# Editing an antibody against a Polaribacter PrcB domain protein

The target was a PrcB C-terminal domain-containing protein from Polaribacter, possibly just one domain of it.

Target sequence: MKTIIIFIFSIALLGCPKNVEGSFTNISKGNLFGNGSEGFIKENIVISSKSEWLLFLTKVDATNKVSKKFKKSINFSKETIVVAVDKVRNTGGFSIEIIEVLIEKNRLLIKVKSTAPKTFDMVTMAVMQPYHIIKIKNTNKKIKFLEQ

Starting antibody Fv: VH: QVQLTESGPGLVAPSQSLSITCTVSGFSLTSYMVHWVRQPPGKGLEWLVVILIDGKTYYNSALKSRLSISKDNSKSQVFLKMNSLQTDDTAMYYCARNSDFDYWGQGTTLTVSS VL: DIELTQSPATLSVTPGDSVSLSCRASQSVQQFLHWYQQKSHESPRLLIKYASTRESGIPSRFSGSGSGTDFTLSINSVETEDFGMYFCQQGQNSQLTFGGGTKLEIK

This is the structural model for those sequences.
């Protein structure tokens, strides 16, 4: 029995720039427990200053005190915070995740994925609000979010 | 003024079926899940079933073969059906709201007796 | 199923005493544990949600602590209106269970 492995050479397209994958660093991914008392809706937030960051921390900690788990080493002269907040969910098993940052000619594209539990999944019986917080390098490009 | 109110037959013979209704006011069944919980006389609480805002259900596995739950969002009603009743199904039956049972009805008594 | 064991089964106290009620889970329920009070001939009432968050309208003498498998409901300076049954309940998974209860009674 002979297994033939075909090595496919990828041909790079010269002079045709496409989406360039940007890097990002995870700060925190998790849930706010309770009935959404912090007041977040389903939203994406860009935080570009220490003052904006401190206001966000006050809001996110209104009930749950979750910022203790965050990595707080942020240099806003070089870095920007991006937050994806899901809607309030009546059970566990949901998540929201920033899965990709793409550098395009005129914009920075941030892909956000929401995941629901499958039909037969056993789930935590808790009201919670999923979130994901990342940091990226500062950009002069317009930031656009895509929901998947 | 969140309120839940249970109504049922009171007395049922063994082997028959129970149908009880939870009527809610002060909130929408499109925004809150509702559970059924029972309490035999002088005993503790037993969770039975939940119906979620989207109609998905989870059942106490020990009772799943005998239980069904449904709701009518426009009538603000949640319905519990329990088949093959036995005397040890005698209990107070409550409906309760949300994952943390923040509001409870006053309960309705079911007696299963020959 | 996750078994919740409450102890003691009965606790006899004088008004003004401070007490602790225990709930132990057979496996971790993280913070997804709730406490209820049930007075004679009444429906249960939510006291503490998610192990330690007091429900709105509940007096500050009630507090909850613990995570994982060991949980405590504390009542600082018991009042006459506090006598009754106390139940814990877990929501870690979609097979919800209650503890057997602790009866708090006047000595």
């Amino acid at each position: 029995m002979k297994t033939i492995i075909i090595f496919i050479f990828s041909i790079a397209l010269l002079g045709c720039p496409k989406n360039v994958e940007g890097s990002f660093t995870n700060i925190s991914k998790g849930n706010l427990f309770g009935n959404g008392s912090e007041g977040f809706i389903k939203e994406n937030i860009v935080i570009s200053s220490k003052s904006e960051w401190l206001l966000f921390l006050t809001k996110v900690d209104a009930t749950n005190k979750v910022s203790k788990k965050f990595k707080k080493s942020i240099n806003f002269s070089k870095e920007t915070i991006v937050v994806a907040v899901d809607k309030v969910r009546n059970t566990g098993g949901f998540s929201i995740e920033i899965i990709e940052v793409l550098i395009e000619k005129n914009r920075l594209l941030i892909k956000v994925k929401s995941t629901a539990p499958k039909t037969f999944d056993m789930v935590t019986m808790a009201v919670m609000q999923p979130y994901h917080i990342i940091k990226i390098k500062n950009t002069n490009k317009k930031i656009k979010f895509l929901e998947q | 003024q969140v309120q839940l109110t249970e109504s049922g037959p009171g007395l049922v013979a063994p082997s028959q079926s129970l149908s009880i209704t939870c009527t809610v006011s002060g909130f929408s069944l499109t925004s809150y899940m509702v559970h059924w919980v029972r309490q035999p006389p002088g005993k503790g609480l037993e969770w039975l079933v939940v119906i979620l805002i989207d109609g998905k259900t989870y059942y106490n596995s020990a009772l799943k073969s005998r239980l069904s739950i449904s709701k009518d969002n426009s009538k603000s009603q949640v319905f519990l059906k329990m088949n093959s009743l036995q005397t040890d199904d005698t209990a107070m039956y409550y409906c309760a709201r949300n994952s943390d049972f923040d509001y409870w009805g006053q309960g309705t008594t079911l007696t299963v007796s020959s | 199923d996750i078994e919740l064991t409450q102890s003691p089964a009965t606790l006899s106290v004088t008004p003004g005493d401070s007490v602790s009620l225990s709930c132990r889970a057979s496996q971790s329920v993280q913070q997804f544990l709730h406490w209820y009070q049930q007075k004679s001939h009444e429906s249960p009432r939510l006291l503490i949600k998610y192990a330690s968050t007091r429900e709105s309208g509940i007096p500050s003498r009630f507090s909850g602590s613990g995570s994982g498998t060991d949980f405590t409901l504390s009542i600082n300076s018991v009042e006459t209106e506090d006598f009754g049954m106390y139940f814990c309940q877990q929501g870690q998974n979609s097979q919800l269970t209650f503890g057997g209860g602790t009866k708090l009674e006047i000595k």

The site lay mostly in loops, along K118 to M128 and around F33 and N90. Antibody residues carry HC (heavy chain) or LC (light chain), numbered sequentially along each; unprefixed residues are the target's. All structures and binding outcomes here were a model's predictions, not measurements. Each candidate was built on and compared with the template, the best design so far.

## The light chain along F33 and M125

The first candidate combined LC Q31E + G91A. The glutamine had rested against F33, and the glycine had made a backbone hydrogen bond with M125. By the model, binding was about as likely as before, so the template stayed. The alanine kept that bond and packed on M125, but the glutamate let go of F33 and HC S99 lost M125, perhaps offsetting any gain.

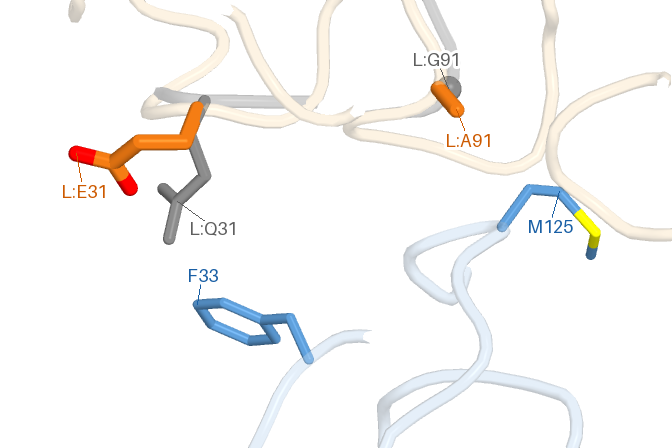
LC Q31E + G91A beside F33 and M125, with old side chains gray, new ones orange and target residues blue. Only one of the repeated predictions is pictured each time, with dashes for its possible hydrogen bonds; the text goes by what most predictions agree on, which may be fewer bonds.

Next came HC S99T + LC F32L. The serine had touched M125 and A126 and hydrogen-bonded to the V127 backbone; the phenylalanine had covered F33, T124, A126 and M128. The model judged this candidate less likely to bind. The V127 bond and M128 contact disappeared, possibly with nothing to compensate.

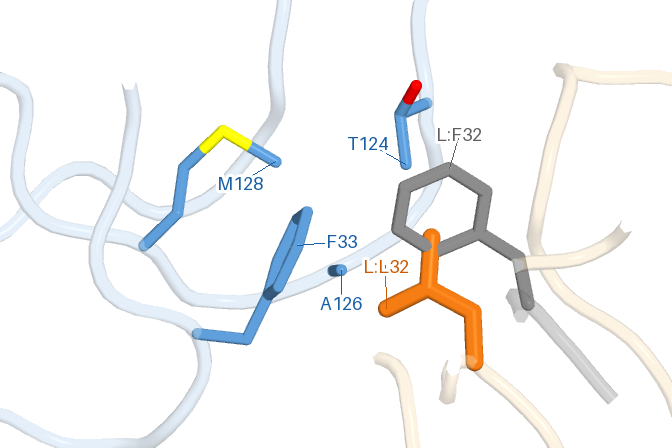
LC F32L near F33, T124, A126 and M128.

LC G91E + S94Y changed residues whose backbones paired with M125 and V123, respectively. Binding became far less likely in the model, which could not place the antibody reliably. Bulky side chains may have crowded this close backbone pairing.

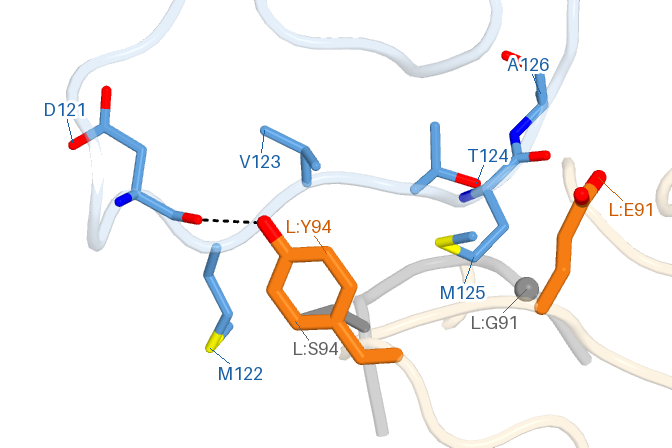
LC G91E + S94Y along D121 to A126.

HC Y32T + LC F32I + LC N93T replaced a tyrosine without lasting contact, the ring over F33, and an asparagine against M122. Predicted to be more likely to bind, this candidate became the template. The isoleucine held F33, T124 and A126, LC T93 only grazed the target, and HC T32 stayed clear. Contacts to M128, N90, T119 and M122 were lost, so the contacts did not explain the gain.

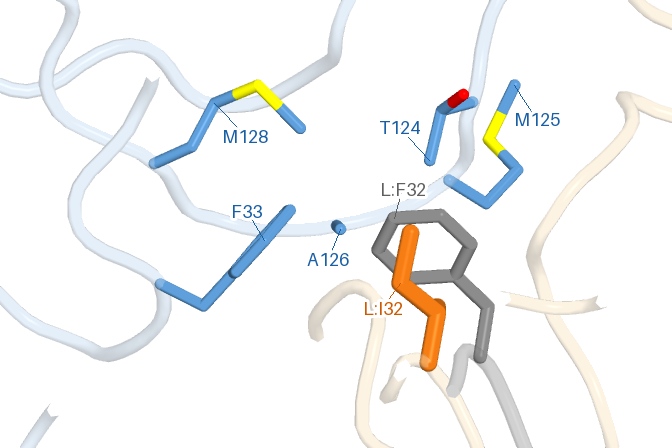
LC F32I near F33, T124 to A126, and M128.

## CDR-H2 and the light-chain loops

In HC Y58D + HC N98S + LC G91S, the tyrosine had bonded to the D121 backbone and lain across V123 and M125, the asparagine had brushed V127, and the glycine had paired with M125. The model rated binding far less likely. HC S98 still brushed V127 and LC S91 added contact with M125, but the aspartate merely skimmed M122. Swapping a ring for a charge beside hydrophobic residues was a plausible cause.

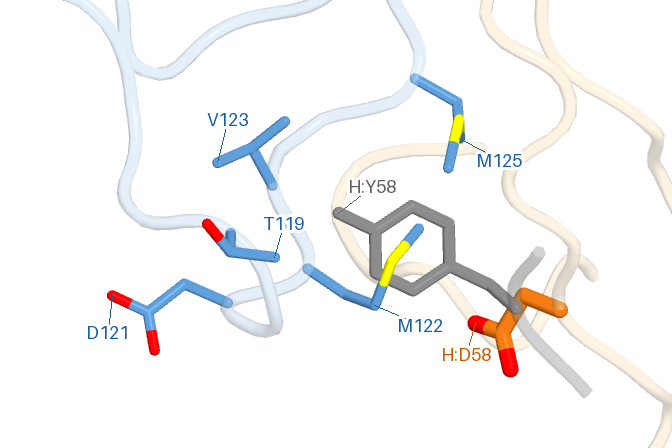
HC Y58D near T119, D121 to V123, and M125.

LC I32T + T93H altered the isoleucine on F33, T124 and A126 and the threonine grazing M122, V123 and M125. The pair was less likely to bind, by the model. Although the histidine reached M122, LC T32 retained only T124, and LC Y50 lost G34. A smaller, polar side chain probably covered this patch poorly.

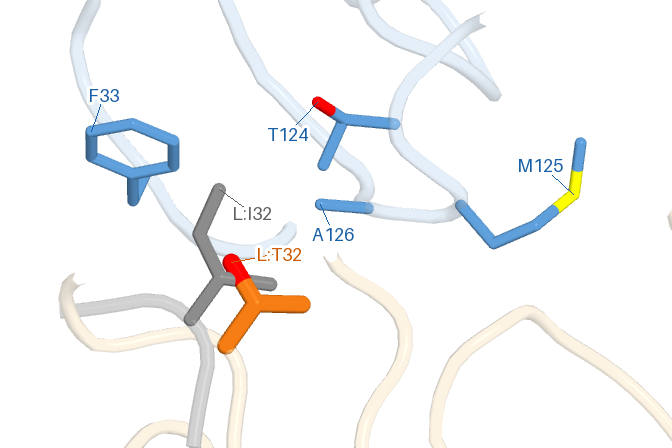
LC I32T near F33 and T124 to A126.

HC V50D + HC Y58L + LC I32L + LC S94A replaced a valine at the edge of M125, the tyrosine over V123 and M125, the isoleucine against F33, and the serine paired with V123. Predicted binding was far less likely, and no dependable arrangement emerged. Burying a charge or losing the ring might have been responsible, but neither was isolated.

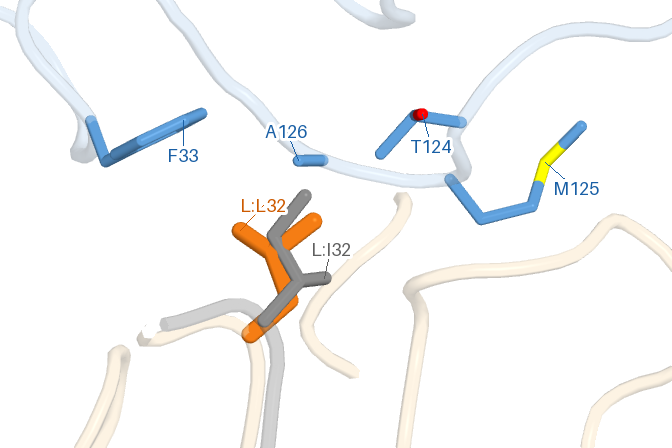
LC I32L beside F33 and T124 to A126.

HC Y58I + LC I32T revisited the residues covering V123 and M125, and F33, T124 and A126. This candidate was less likely to bind, according to the model. LC T32 again held only T124, while HC I58, L52 and K56 met F120, and LC S94 bonded to the D121 backbone. These new contacts apparently did not replace the lost packing.

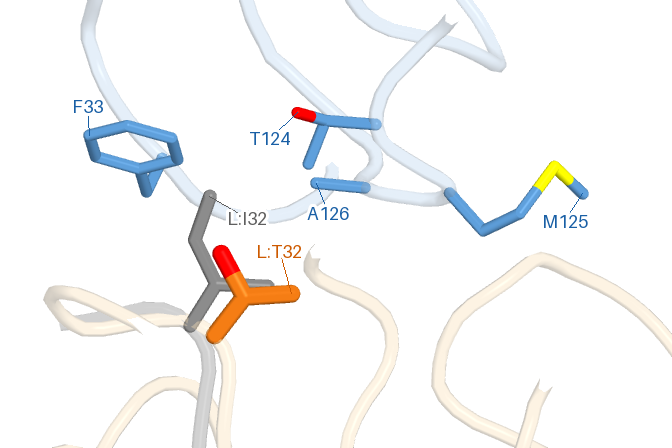
LC I32T with F33 and T124 to A126.

LC I32Y + L96M changed the isoleucine against F33 and a leucine against M125. The model found binding far less likely. Both replacements kept the same partners, and HC K56 regained its T119 backbone bond, so the contacts offered no explanation.

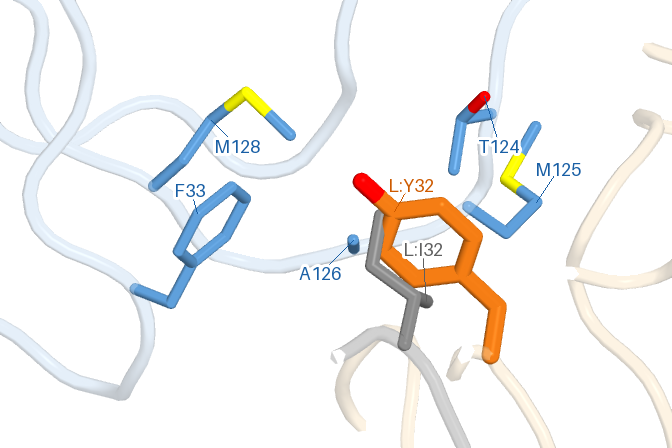
LC I32Y near F33, T124 to A126, and M128.

## Around M122 to V127

Another candidate carried HC K56R + HC S99P + LC Y50L + LC Q95L. The lysine had skimmed P117 to T119, and the glutamine had no steady partner. The serine and tyrosine had both bonded to the V127 backbone, the former also touching M125 and A126, the latter F33, G34 and A126. By the model, this combination was more likely to bind, and it became the template.

The arginine settled on T119, the proline on M125 to V127, LC L50 on F33 and LC L95 on M122. HC M33 reached M125, and LC S94 added packing and a hydrogen bond at V123. Broader nonpolar contact may have outweighed the lost V127 bonds, though no edit could be credited alone.

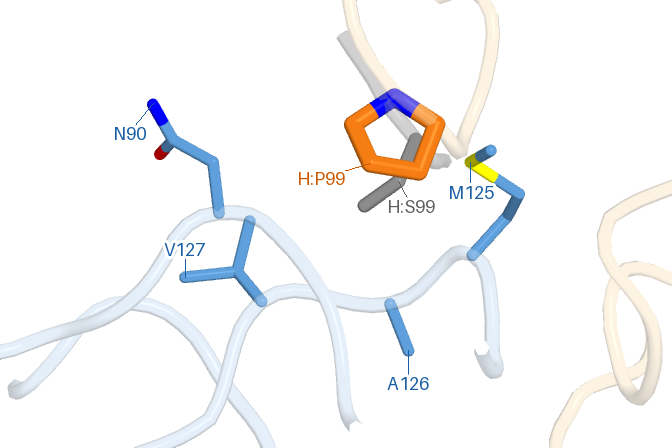
HC S99P near N90 and M125 to V127.

HC L52V + HC R56L + LC G91I + LC T93L replaced a leucine grazing T91 and M125, the arginine on T119, the glycine paired with M125, and a threonine brushing V123 and M125. The model considered binding far less likely and found no convincing fit. A branched side chain at LC 91 may have obstructed the backbone pairing.

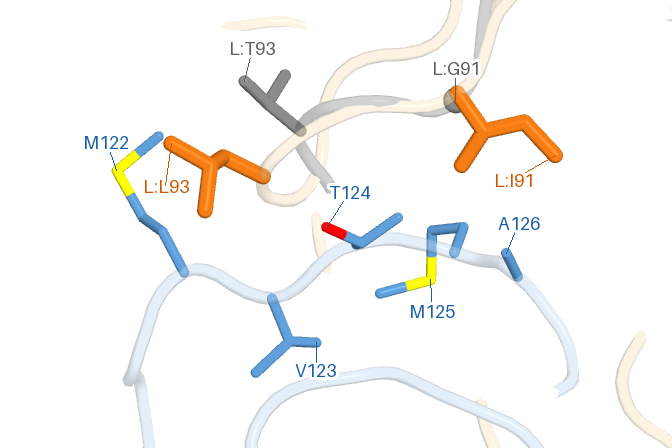
LC G91I + T93L along M122 to A126.

LC L50N + S94L + L95Y + L96V changed the leucines on F33, M122 and M125, plus the serine bonded to V123. This candidate was predicted far less likely to bind, with no trustworthy placement. Disturbing so much of CDR-L3 probably undermined its hold on the target loop.

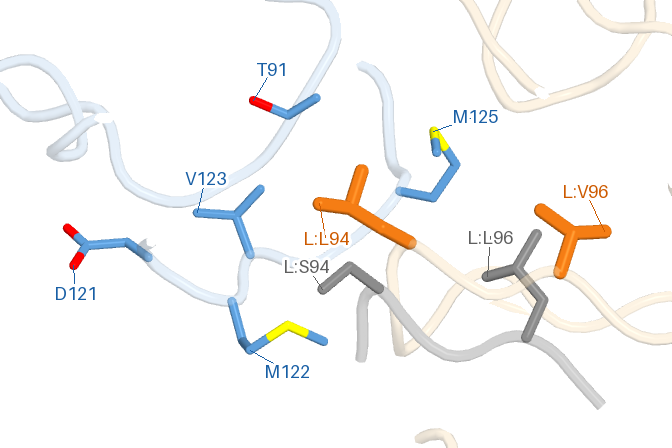
LC S94L + L96V near T91, D121 to V123, and M125.

LC L50T + L95R put polar residues where leucines had met F33 and M122. Binding was less likely, by the model. The threonine scarcely reached F33, while the arginine kept M122 and LC S94 joined it there. Both target side chains are hydrophobic, so leucine plausibly suited them better.

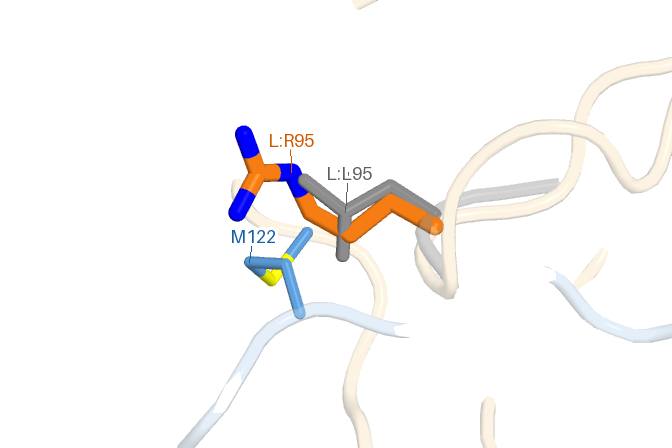
LC L95R beside M122.

## CDR-H3 and CDR-L1

HC D100Y + LC V29I changed two residues that had no persistent target contact. The model called this candidate more likely to bind, making it the template. The tyrosine hydrogen-bonded to the G34 and V127 backbones and packed on A126 and V127, while LC L50 gained G34. LC I29 stayed off the target, so the tyrosine was the likelier contributor, though it was not tested alone.

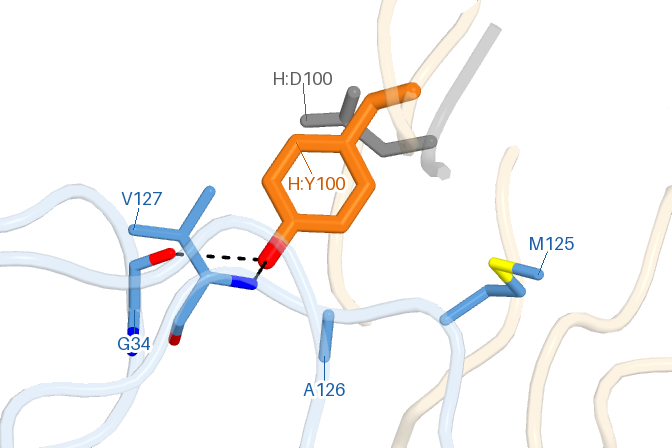
HC D100Y near G34 and M125 to V127.

## What the target wants

That last template was the best overall, with a confidently modelled interface, and was predicted far more likely to bind than the start. It carried HC Y32T + K56R + S99P + D100Y and LC V29I + F32I + Y50L + N93T + Q95L.

Final sequence: VH: QVQLTESGPGLVAPSQSLSITCTVSGFSLTSTMVHWVRQPPGKGLEWLVVILIDGRTYYNSALKSRLSISKDNSKSQVFLKMNSLQTDDTAMYYCARNPYFDYWGQGTTLTVSS VL: DIELTQSPATLSVTPGDSVSLSCRASQSIQQILHWYQQKSHESPRLLIKLASTRESGIPSRFSGSGSGTDFTLSINSVETEDFGMYFCQQGQTSLLTFGGGTKLEIK

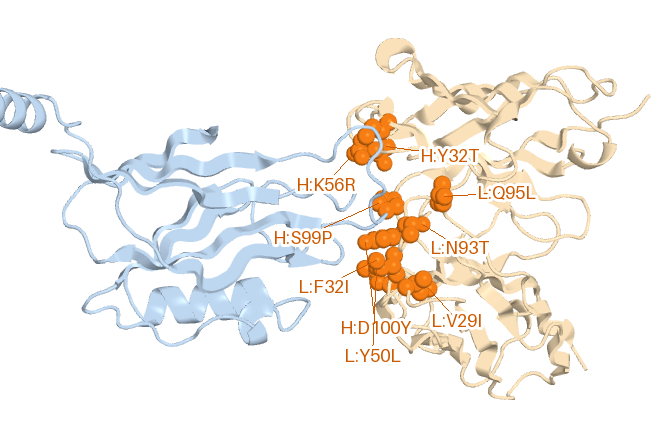
The final complex, target pale blue and antibody pale orange, with side chains changed from the start as orange spheres.

The predictions favored backbone hydrogen bonds from LC G91, Q92 and S94 to the V123 to M125 stretch, surrounded by hydrophobic packing. That meant aliphatic LC I32 and L50 on F33, LC L95 on M122, LC L96 and HC M33 on M125, and compact HC P99 on A126. Tyrosines at HC 58 and 100 paired ring packing with bonds to the target backbone, while HC R56 lay on T119.

The predictions disfavored candidates with anything larger than alanine at LC 91, replacements for LC S94 or HC Y58, or polar residues at LC 32 or in place of LC L50. Because edits always came in groups, these preferences remained inferences.